The target is the molybdopterin synthase sulfur carrier subunit from Planctomycetota.

Target sequence: MIRVEFYGIARARAGVAQVDIEAATLGAAVNLLGQKFPDLASECFQGQQLRSGYLANINGQQFTTDASHQLLDGDNLLILSADAGG

Starting nanobody, numbered sequentially along its chain: QVQLQESGGGLVQAGGSLTLSCAVSGLHLHNQVMGWFRQAPGKEREFVAAIMWFIGVAYYTDSVKGRFTISRDNAKNTVFLQMNSLKPEDTAVYYCAAFKPGAGAWLDDEGYYDYWGQGTQVTVSS

Predicted starting complex, target first:
């Protein structure tokens, strides 16, 4: 189970601050989130990729945009803007 | 000219508390990760804590979780490290640092940090 937290534009488009999903990679997570949140998908995602201007962060520790990045049970996945304004 | 200036270091008894400050000039912090690192005599510099400025999310090394809190003051362009329940093992020079996040970067890897302060000494007596 992965806890997904949304920040900035992604939070506005998802309409919730967080959600729990089952996904083994960032790309699988992006795909599931896009199915669950169509407005998020249209603004922040392209297929299994984050659109330019967005980053994922794993556990508050590592930034990534790599769709093949492995997710482990208990991970926190943060979806955020790469150049969030103030 | 980017400058990071640490302050608030000193001598404190074990079990005590201390607040470090890092004032930043010449850098827009809204898109920065701000971090604290420390170096004890004869040891390599190690990660302590970091905060993603714009969202306020913090990350800590295991040995300081529950004792240290990183925070920020947007109005003062300043990051803080509140250190509680201090131990002799926390004795070190503490450095403030900053970088702009990008894909593949790690908040706890000093190699990603572009700007560094001069350091402030913290000494915890037994």
């Amino acid at each position: 189970m992965i806890r997904v937290e949304f920040y900035g534009i992604a939070r506005a488009r998802a309409g919730v601050a967080q959600v729990d999903i089952e996904a083994a990679t960032l790309g699988a997570a992006v795909n599931l989130l896009g199915q669950k949140f169509p407005d998020l998908a249209s603004e922040c995602f392209q297929g299994q990729q984050l659109r330019s201007g967005y980053l994922a962060n794993i556990n508050g520790q590592q930034f990534t945009t790599d769709a093949s990045h492995q997710l482990l049970d208990g991970d926190n996945l943060l979806i955020l803007s790469a150049d969030a304004g103030g | 000219q980017v400058q990071l200036q640490e302050s608030g270091g000193g001598l404190v008894q074990a079990g005590g508390s201390l607040t470090l400050s890092c004032a930043v000039s010449g850098l827009h912090l809204h898109n920065q990760v701000m971090g604290w690192f420390r170096q004890a005599p004869g040891k390599e510099r190690e990660f302590v804590a970091a905060i993603m400025w714009f969202i306020g999310v913090a990350y800590y090394t295991d040995s300081v979780k529950g004792r240290f809190t990183i925070s920020r003051d947007n109005a003062k362009n300043t990051v803080f490290l509140q250190m509680n329940s201090l131990k002799p093992e926390d004795t070190a020079v503490y450095y403030c640092a900053a970088f702009k996040p990008g894909a593949g970067a790690w908040l706890d890897d000093e190699g990603y940090y572009d700007y560094w302060g001069q350091g402030t000494q913290v000494t915890v007596s037994s």

All structures and changes in binding here are predictions, not measurements.

Problem: Is I55R/Y59W/F99M predicted to make the nanobody a weaker binder?

Solution: Yes, far weaker, so the starting design remains the parent sequence. In that design's CDR2, Ile55 rests against target Tyr7, while Tyr59 lies on target Gly60 and Gln61 and hydrogen-bonds to the latter. Binder Phe99, in CDR3, only grazes target Phe63. The variant cannot be placed reliably on the target, so its contacts cannot tell us which mutation is responsible.

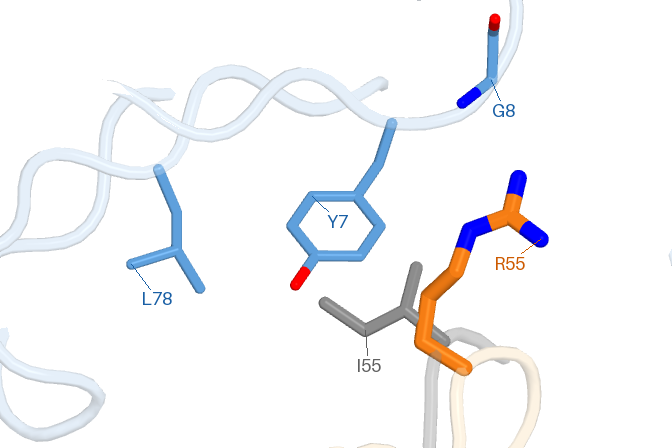
I55R near target Tyr7 and Leu78, with the variant laid onto the earlier design's pose, the old side chain gray, the new one orange and target residues blue. The close-ups each come from a single predicted structure, whose polar contacts are dashed; the text goes by what most predictions agree on, which may be fewer bonds.

Problem: Estimate whether V57I/P101L/W106R improves, impairs or maintains binding.

Solution: It likely maintains binding, and the parent sequence stays. In CDR2, Ile57 keeps valine's contact with target Tyr7 but loses Leu78. In CDR3, Leu101 adds target Ala82 to proline's contact with Phe63, and Arg106 adds a hydrogen bond to target Gln62. Binder Phe99 also settles against Phe63. Gains and losses may be cancelling.

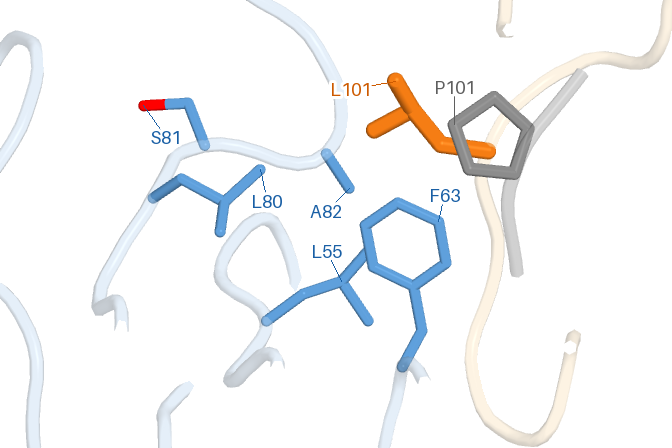
P101L beside target Leu55, Phe63, Leu80 and Ala82.

Problem: Is the predicted effect of Y59F on affinity positive, negative or null?

Solution: Essentially null, and the mutation is not kept. Removing the binder's tyrosine hydroxyl removes its hydrogen bond to target Gln61, but the ring still covers Gly60 and Gln61. The ring's packing therefore seems to matter more than the bond.

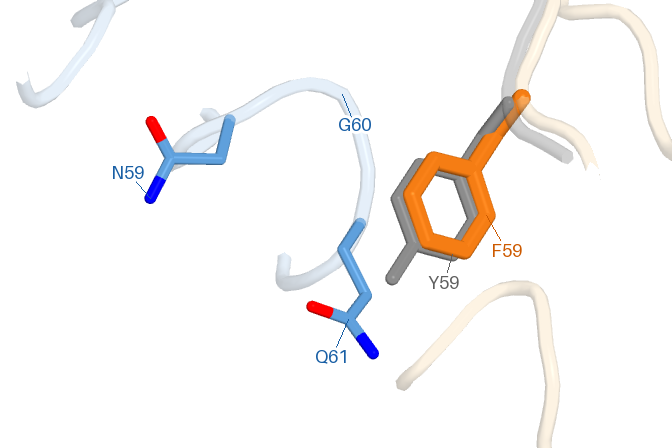
Y59F beside target Asn59, Gly60 and Gln61.

Problem: Does W106R alone weaken predicted binding?

Solution: No, it strengthens it, and this variant becomes the parent sequence. Binder Trp106 lies against target Gln61 and Gln62. Arginine preserves that packing and adds a hydrogen bond to Gln62, probably because its long chain can lie along the glutamines while presenting a polar tip. In the second trial, the accompanying mutations apparently masked this benefit.

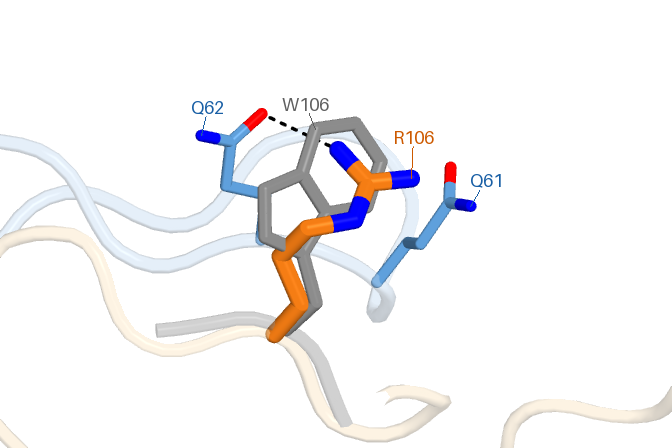
W106R beside target Gln61 and Gln62.

Problem: Estimate whether N31H/I55L/A105S improves, impairs or maintains binding.

Solution: It likely impairs binding severely, and is discarded. In CDR1, His31 reaches target Asp83, where asparagine had no lasting contact. Binder Leu55 keeps target Tyr7 and adds Leu80, which binder Phe54 releases. Ser105 retains alanine's backbone hydrogen bond with target Phe63. These modest shifts do not explain so large a loss, and no single mutation can be blamed.

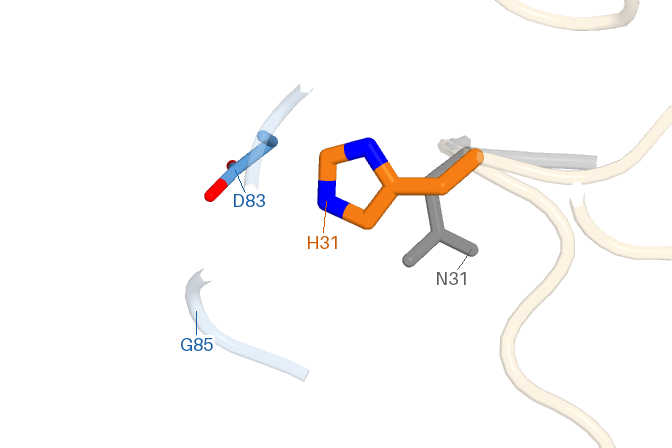
N31H beside target Asp83 and Gly85.

Problem: Is P101H expected to have a positive, negative or null effect on affinity?

Solution: About null, so proline stays. Binder Pro101 packs against target Phe63. Histidine also reaches Leu55 and Ala82 and hydrogen-bonds to the Ala82 backbone, while binder Phe54 loses target Leu80. Placing a polar ring among hydrophobic residues may cost as much as the added contacts return.

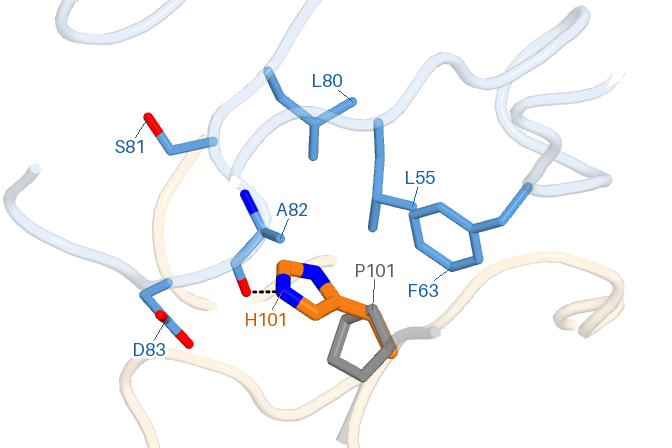
P101H among target Leu55, Phe63, Leu80 and Ala82.

Problem: Does R106L make the nanobody a weaker binder in the model?

Solution: Yes, weaker, and arginine is retained. Leucine still touches target Gln62, but cannot hydrogen-bond to it and no longer packs against Gln61. Binder Phe54 again loses target Leu80. A shorter, nonpolar side chain seems poorly matched to these glutamines.

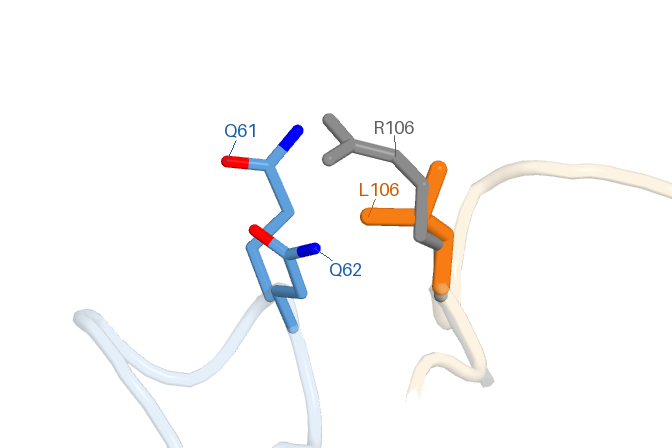
R106L beside target Gln61 and Gln62.

Problem: Estimate whether A105L improves, impairs or maintains binding.

Solution: It likely maintains binding, and the parent sequence is unchanged. With either side chain, binder position 105 holds target Phe63 through a backbone-to-backbone hydrogen bond. Leucine adds no contact of its own, although binder Phe99 moves against Phe63. The main chain appears to do the work at 105.

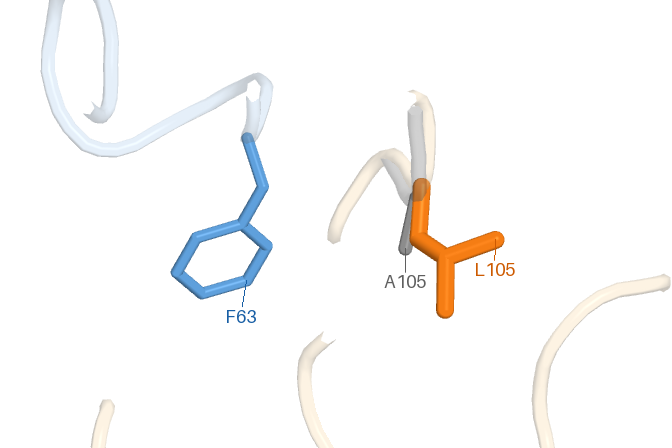
A105L beside target Phe63.

Problem: Is the computed effect of I55R alone positive, negative or null?

Solution: Strongly negative, so isoleucine stays. Binder Arg55 still packs against target Tyr7, and the contacts alone do not explain the drop. Plausibly, a long, charged side chain fits badly where a compact hydrophobic one meets the aromatic ring. This mutation could by itself account for the first trial's outcome, though that does not clear its companions.

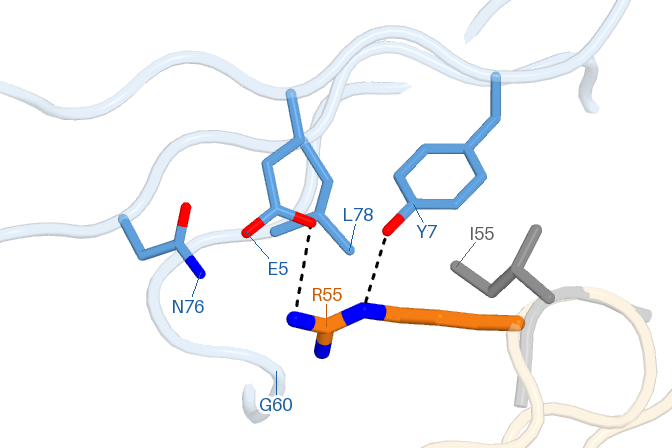
I55R among target Glu5, Tyr7, Asn76 and Leu78.

Problem: Is F54M/F99L/G104A predicted to weaken binding?

Solution: Yes, and none of these mutations is kept. Binder Met54 gives up phenylalanine's packing on target Leu80 and merely brushes Ala84, while Leu99 loses the faint contact with target Phe63. Ala104 lacks glycine's backbone hydrogen bond to Phe63. Binder Ala103 now bonds to the backbone of target Thr64 and Thr65, but binder Arg106 and Asp108 stop packing against Gln61. CDR3 appears to have shifted, perhaps because position 104 needs glycine's flexibility, though the trial does not isolate that cause.

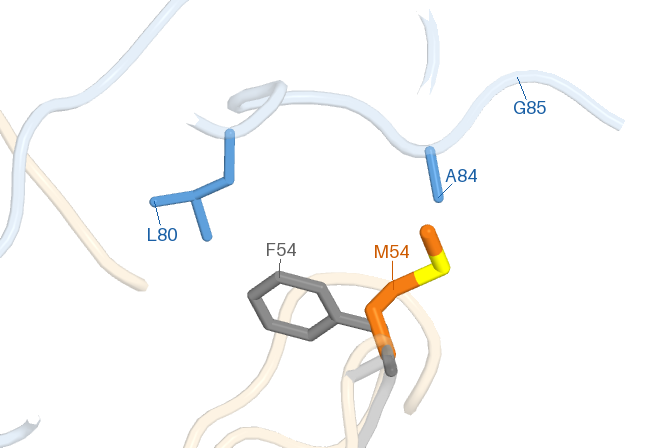
F54M near target Leu80, Ala84 and Gly85.

Problem: Estimate whether V33H/F54M/D108S improves, impairs or maintains binding.

Solution: It likely impairs binding greatly, and the parent sequence stands. In CDR1, His33 still meets target Phe63, but with a polar ring in place of hydrophobic valine. Binder Met54 trades target Leu80 for Ala84. Binder Asp108 packs against target Gln61 and hydrogen-bonds to it, whereas the shorter serine hardly reaches it. Any of these changes could contribute.

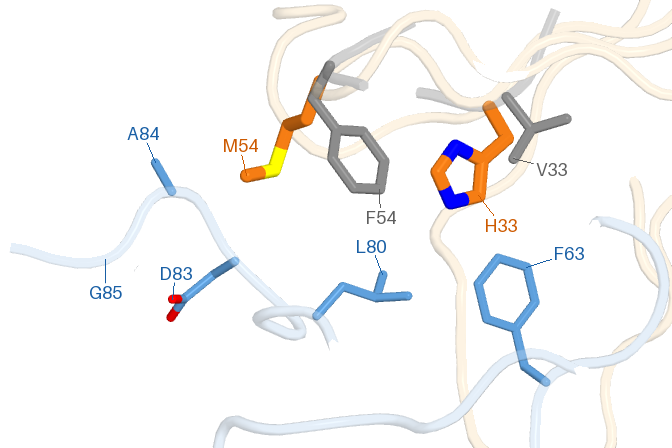
F54M and V33H near target Phe63, Leu80 and Ala84.

Problem: Is the predicted effect of G104Y/L107Q/D108R positive, negative or null?

Solution: Strongly negative, so all are dropped. Binder Tyr104 leans on target Thr64 but loses the backbone bond to Phe63. Gln107 keeps leucine's backbone bond with target Gln61 and its packing on Gln61 and Phe63, and adds bonds to the Gly60 and Gln62 backbone. Arg108 loses aspartate's hold on Gln61.

Elsewhere, binder Pro101 gains target Leu55 and binder Ala103 bonds to the Thr65 backbone. However, binder Met52 leaves Gly60, and binder Tyr59 and Arg106 lose their respective hydrogen bond and packing with Gln61. The new contacts apparently cannot offset the disruption around target Gln61 and Phe63.

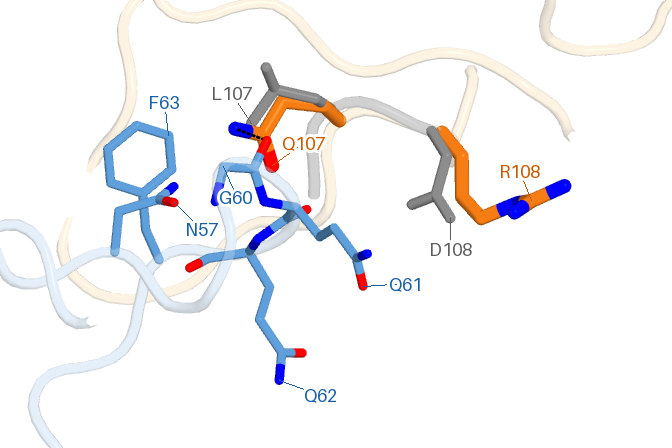
L107Q and D108R beside target Gly60, Gln61, Gln62 and Phe63.

Problem: Does G102R make the nanobody a weaker binder, as modelled?

Solution: No, a stronger one, and it joins W106R in the parent sequence. Like glycine, binder Arg102 only skims target Leu55 and Phe63. Binder Phe99 gains packing on Phe63, but it also did so in trials with no predicted benefit. The contacts leave this improvement unexplained.

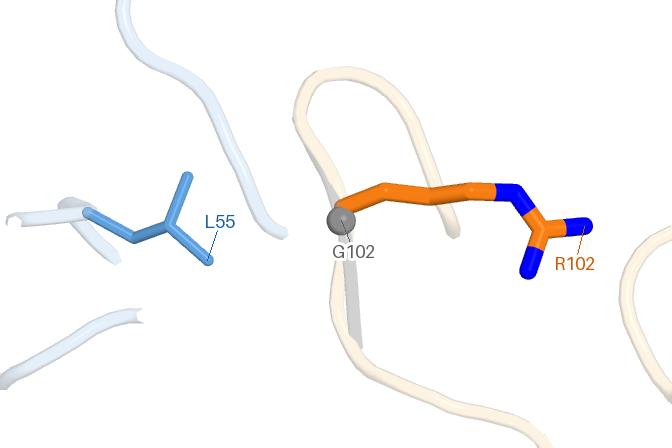
G102R near target Leu55.

Problem: Estimate whether R106N improves, impairs or maintains binding.

Solution: It likely impairs binding, so arginine stays. Asparagine touches target Gln62 but loses the hydrogen bond to it and the packing on Gln61. Binder Asp108 also stops packing against Gln61. Considered alongside tryptophan and leucine, this suggests that position 106 benefits from reach and polarity together.

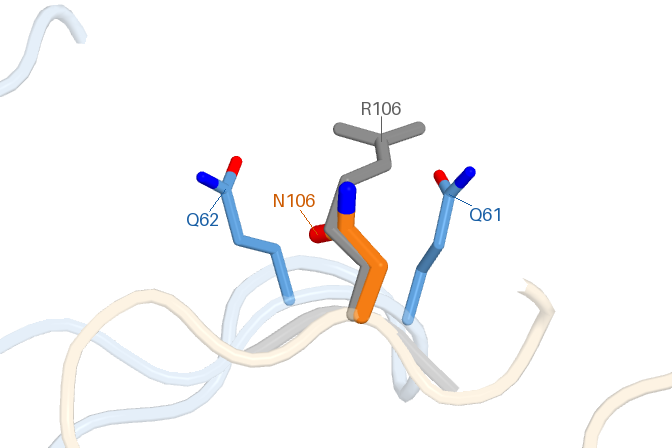
R106N beside target Gln61 and Gln62.

Problem: Is the expected effect of H28S/P101M/A103P positive, negative or null?

Solution: Positive, and all three mutations enter the parent sequence. Neither histidine nor serine at CDR1 position 28 has a stable target contact. Binder Met101 extends proline's contact with target Phe63 to Leu80 and Ala82, and binder Pro103 adds target Leu55 to alanine's contact with Thr65. Flexible methionine may fit this hydrophobic patch better than leucine or histidine, which did not pack on Leu80, while proline may steady the loop. The credit belongs to the combination.

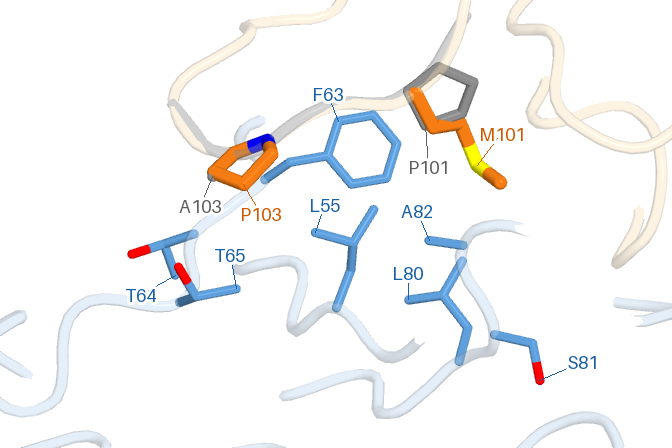
P101M and A103P among target Leu55, Phe63, Thr65, Leu80 and Ala82.

Problem: Is Y59L/G104N/A105M predicted to make the nanobody a weaker binder?

Solution: Yes, weaker, and the parent sequence is retained. Binder Leu59 keeps packing on target Gln61 but loses the hydrogen bond and the Gly60 contact. Asn104 and Met105 preserve the backbone bonds to target Phe63, and Asn104 adds bonds to Thr65, while binder Met101 loses target Ala82. Since phenylalanine at 59 and leucine at 105 were tolerated, losing the ring at 59 or the glycine at 104 is the likelier cause.

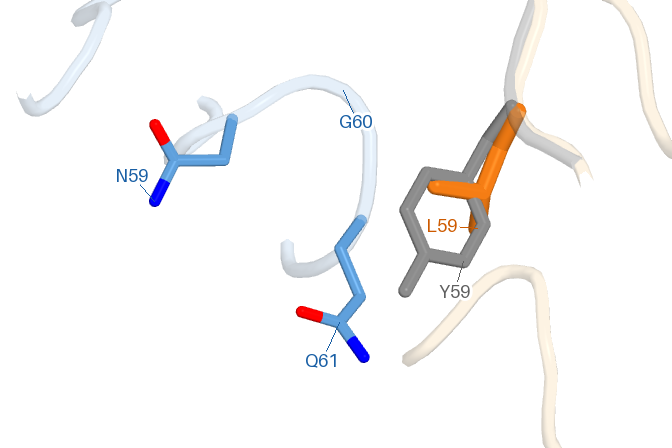
Y59L beside target Asn59, Gly60 and Gln61.

The best design overall carries H28S/P101M/G102R/A103P/W106R. It is predicted to bind far better than the starting nanobody, with a confidently modelled interface.

Final sequence: QVQLQESGGGLVQAGGSLTLSCAVSGLSLHNQVMGWFRQAPGKEREFVAAIMWFIGVAYYTDSVKGRFTISRDNAKNTVFLQMNSLKPEDTAVYYCAAFKMRPGARLDDEGYYDYWGQGTQVTVSS

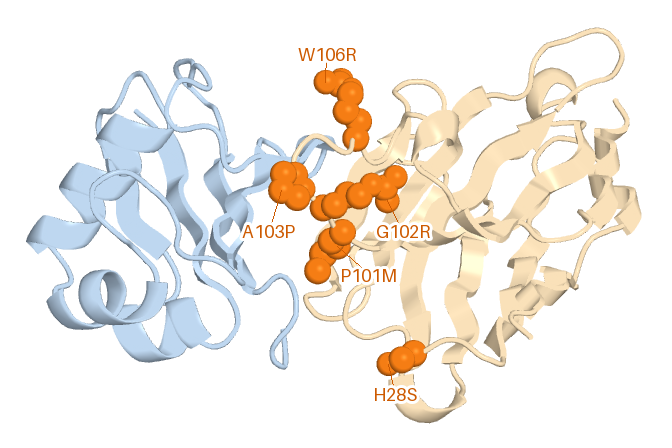
The whole final complex, with the target pale blue, the binder pale orange and side chains that differ from the start as orange spheres.

What, then, does this target want? The predictions favor a CDR3 that pairs with the target strand at Gln61 to Phe63 through the backbone of binder Gly104, Ala105 and Leu107. Position 105 tolerates a larger side chain, whereas every variant replacing Gly104 fares worse, always alongside other mutations.

Around target Phe63, they favor hydrophobic packing from binder Val33, Met52, Phe99, Met101 and Leu107, extended toward target Leu80 and Ala82 by Met101 and toward Leu55 by Pro103. Target Gln61 and Gln62 suit the long, polar Arg106, supported by Asp108 and an aromatic ring at binder position 59. Target Tyr7 suits the compact, hydrophobic Ile55 and Val57. Binder Arg102 is favored too, for reasons that remain unclear.

The clearest things to avoid are arginine at binder position 55 and shorter side chains such as leucine or asparagine at 106. Replacing binder Phe54 or Asp108 also looks risky, although neither change is tested alone. Extra contacts often bring no predicted gain, especially when the existing hold on target Gln61 and Phe63 loosens.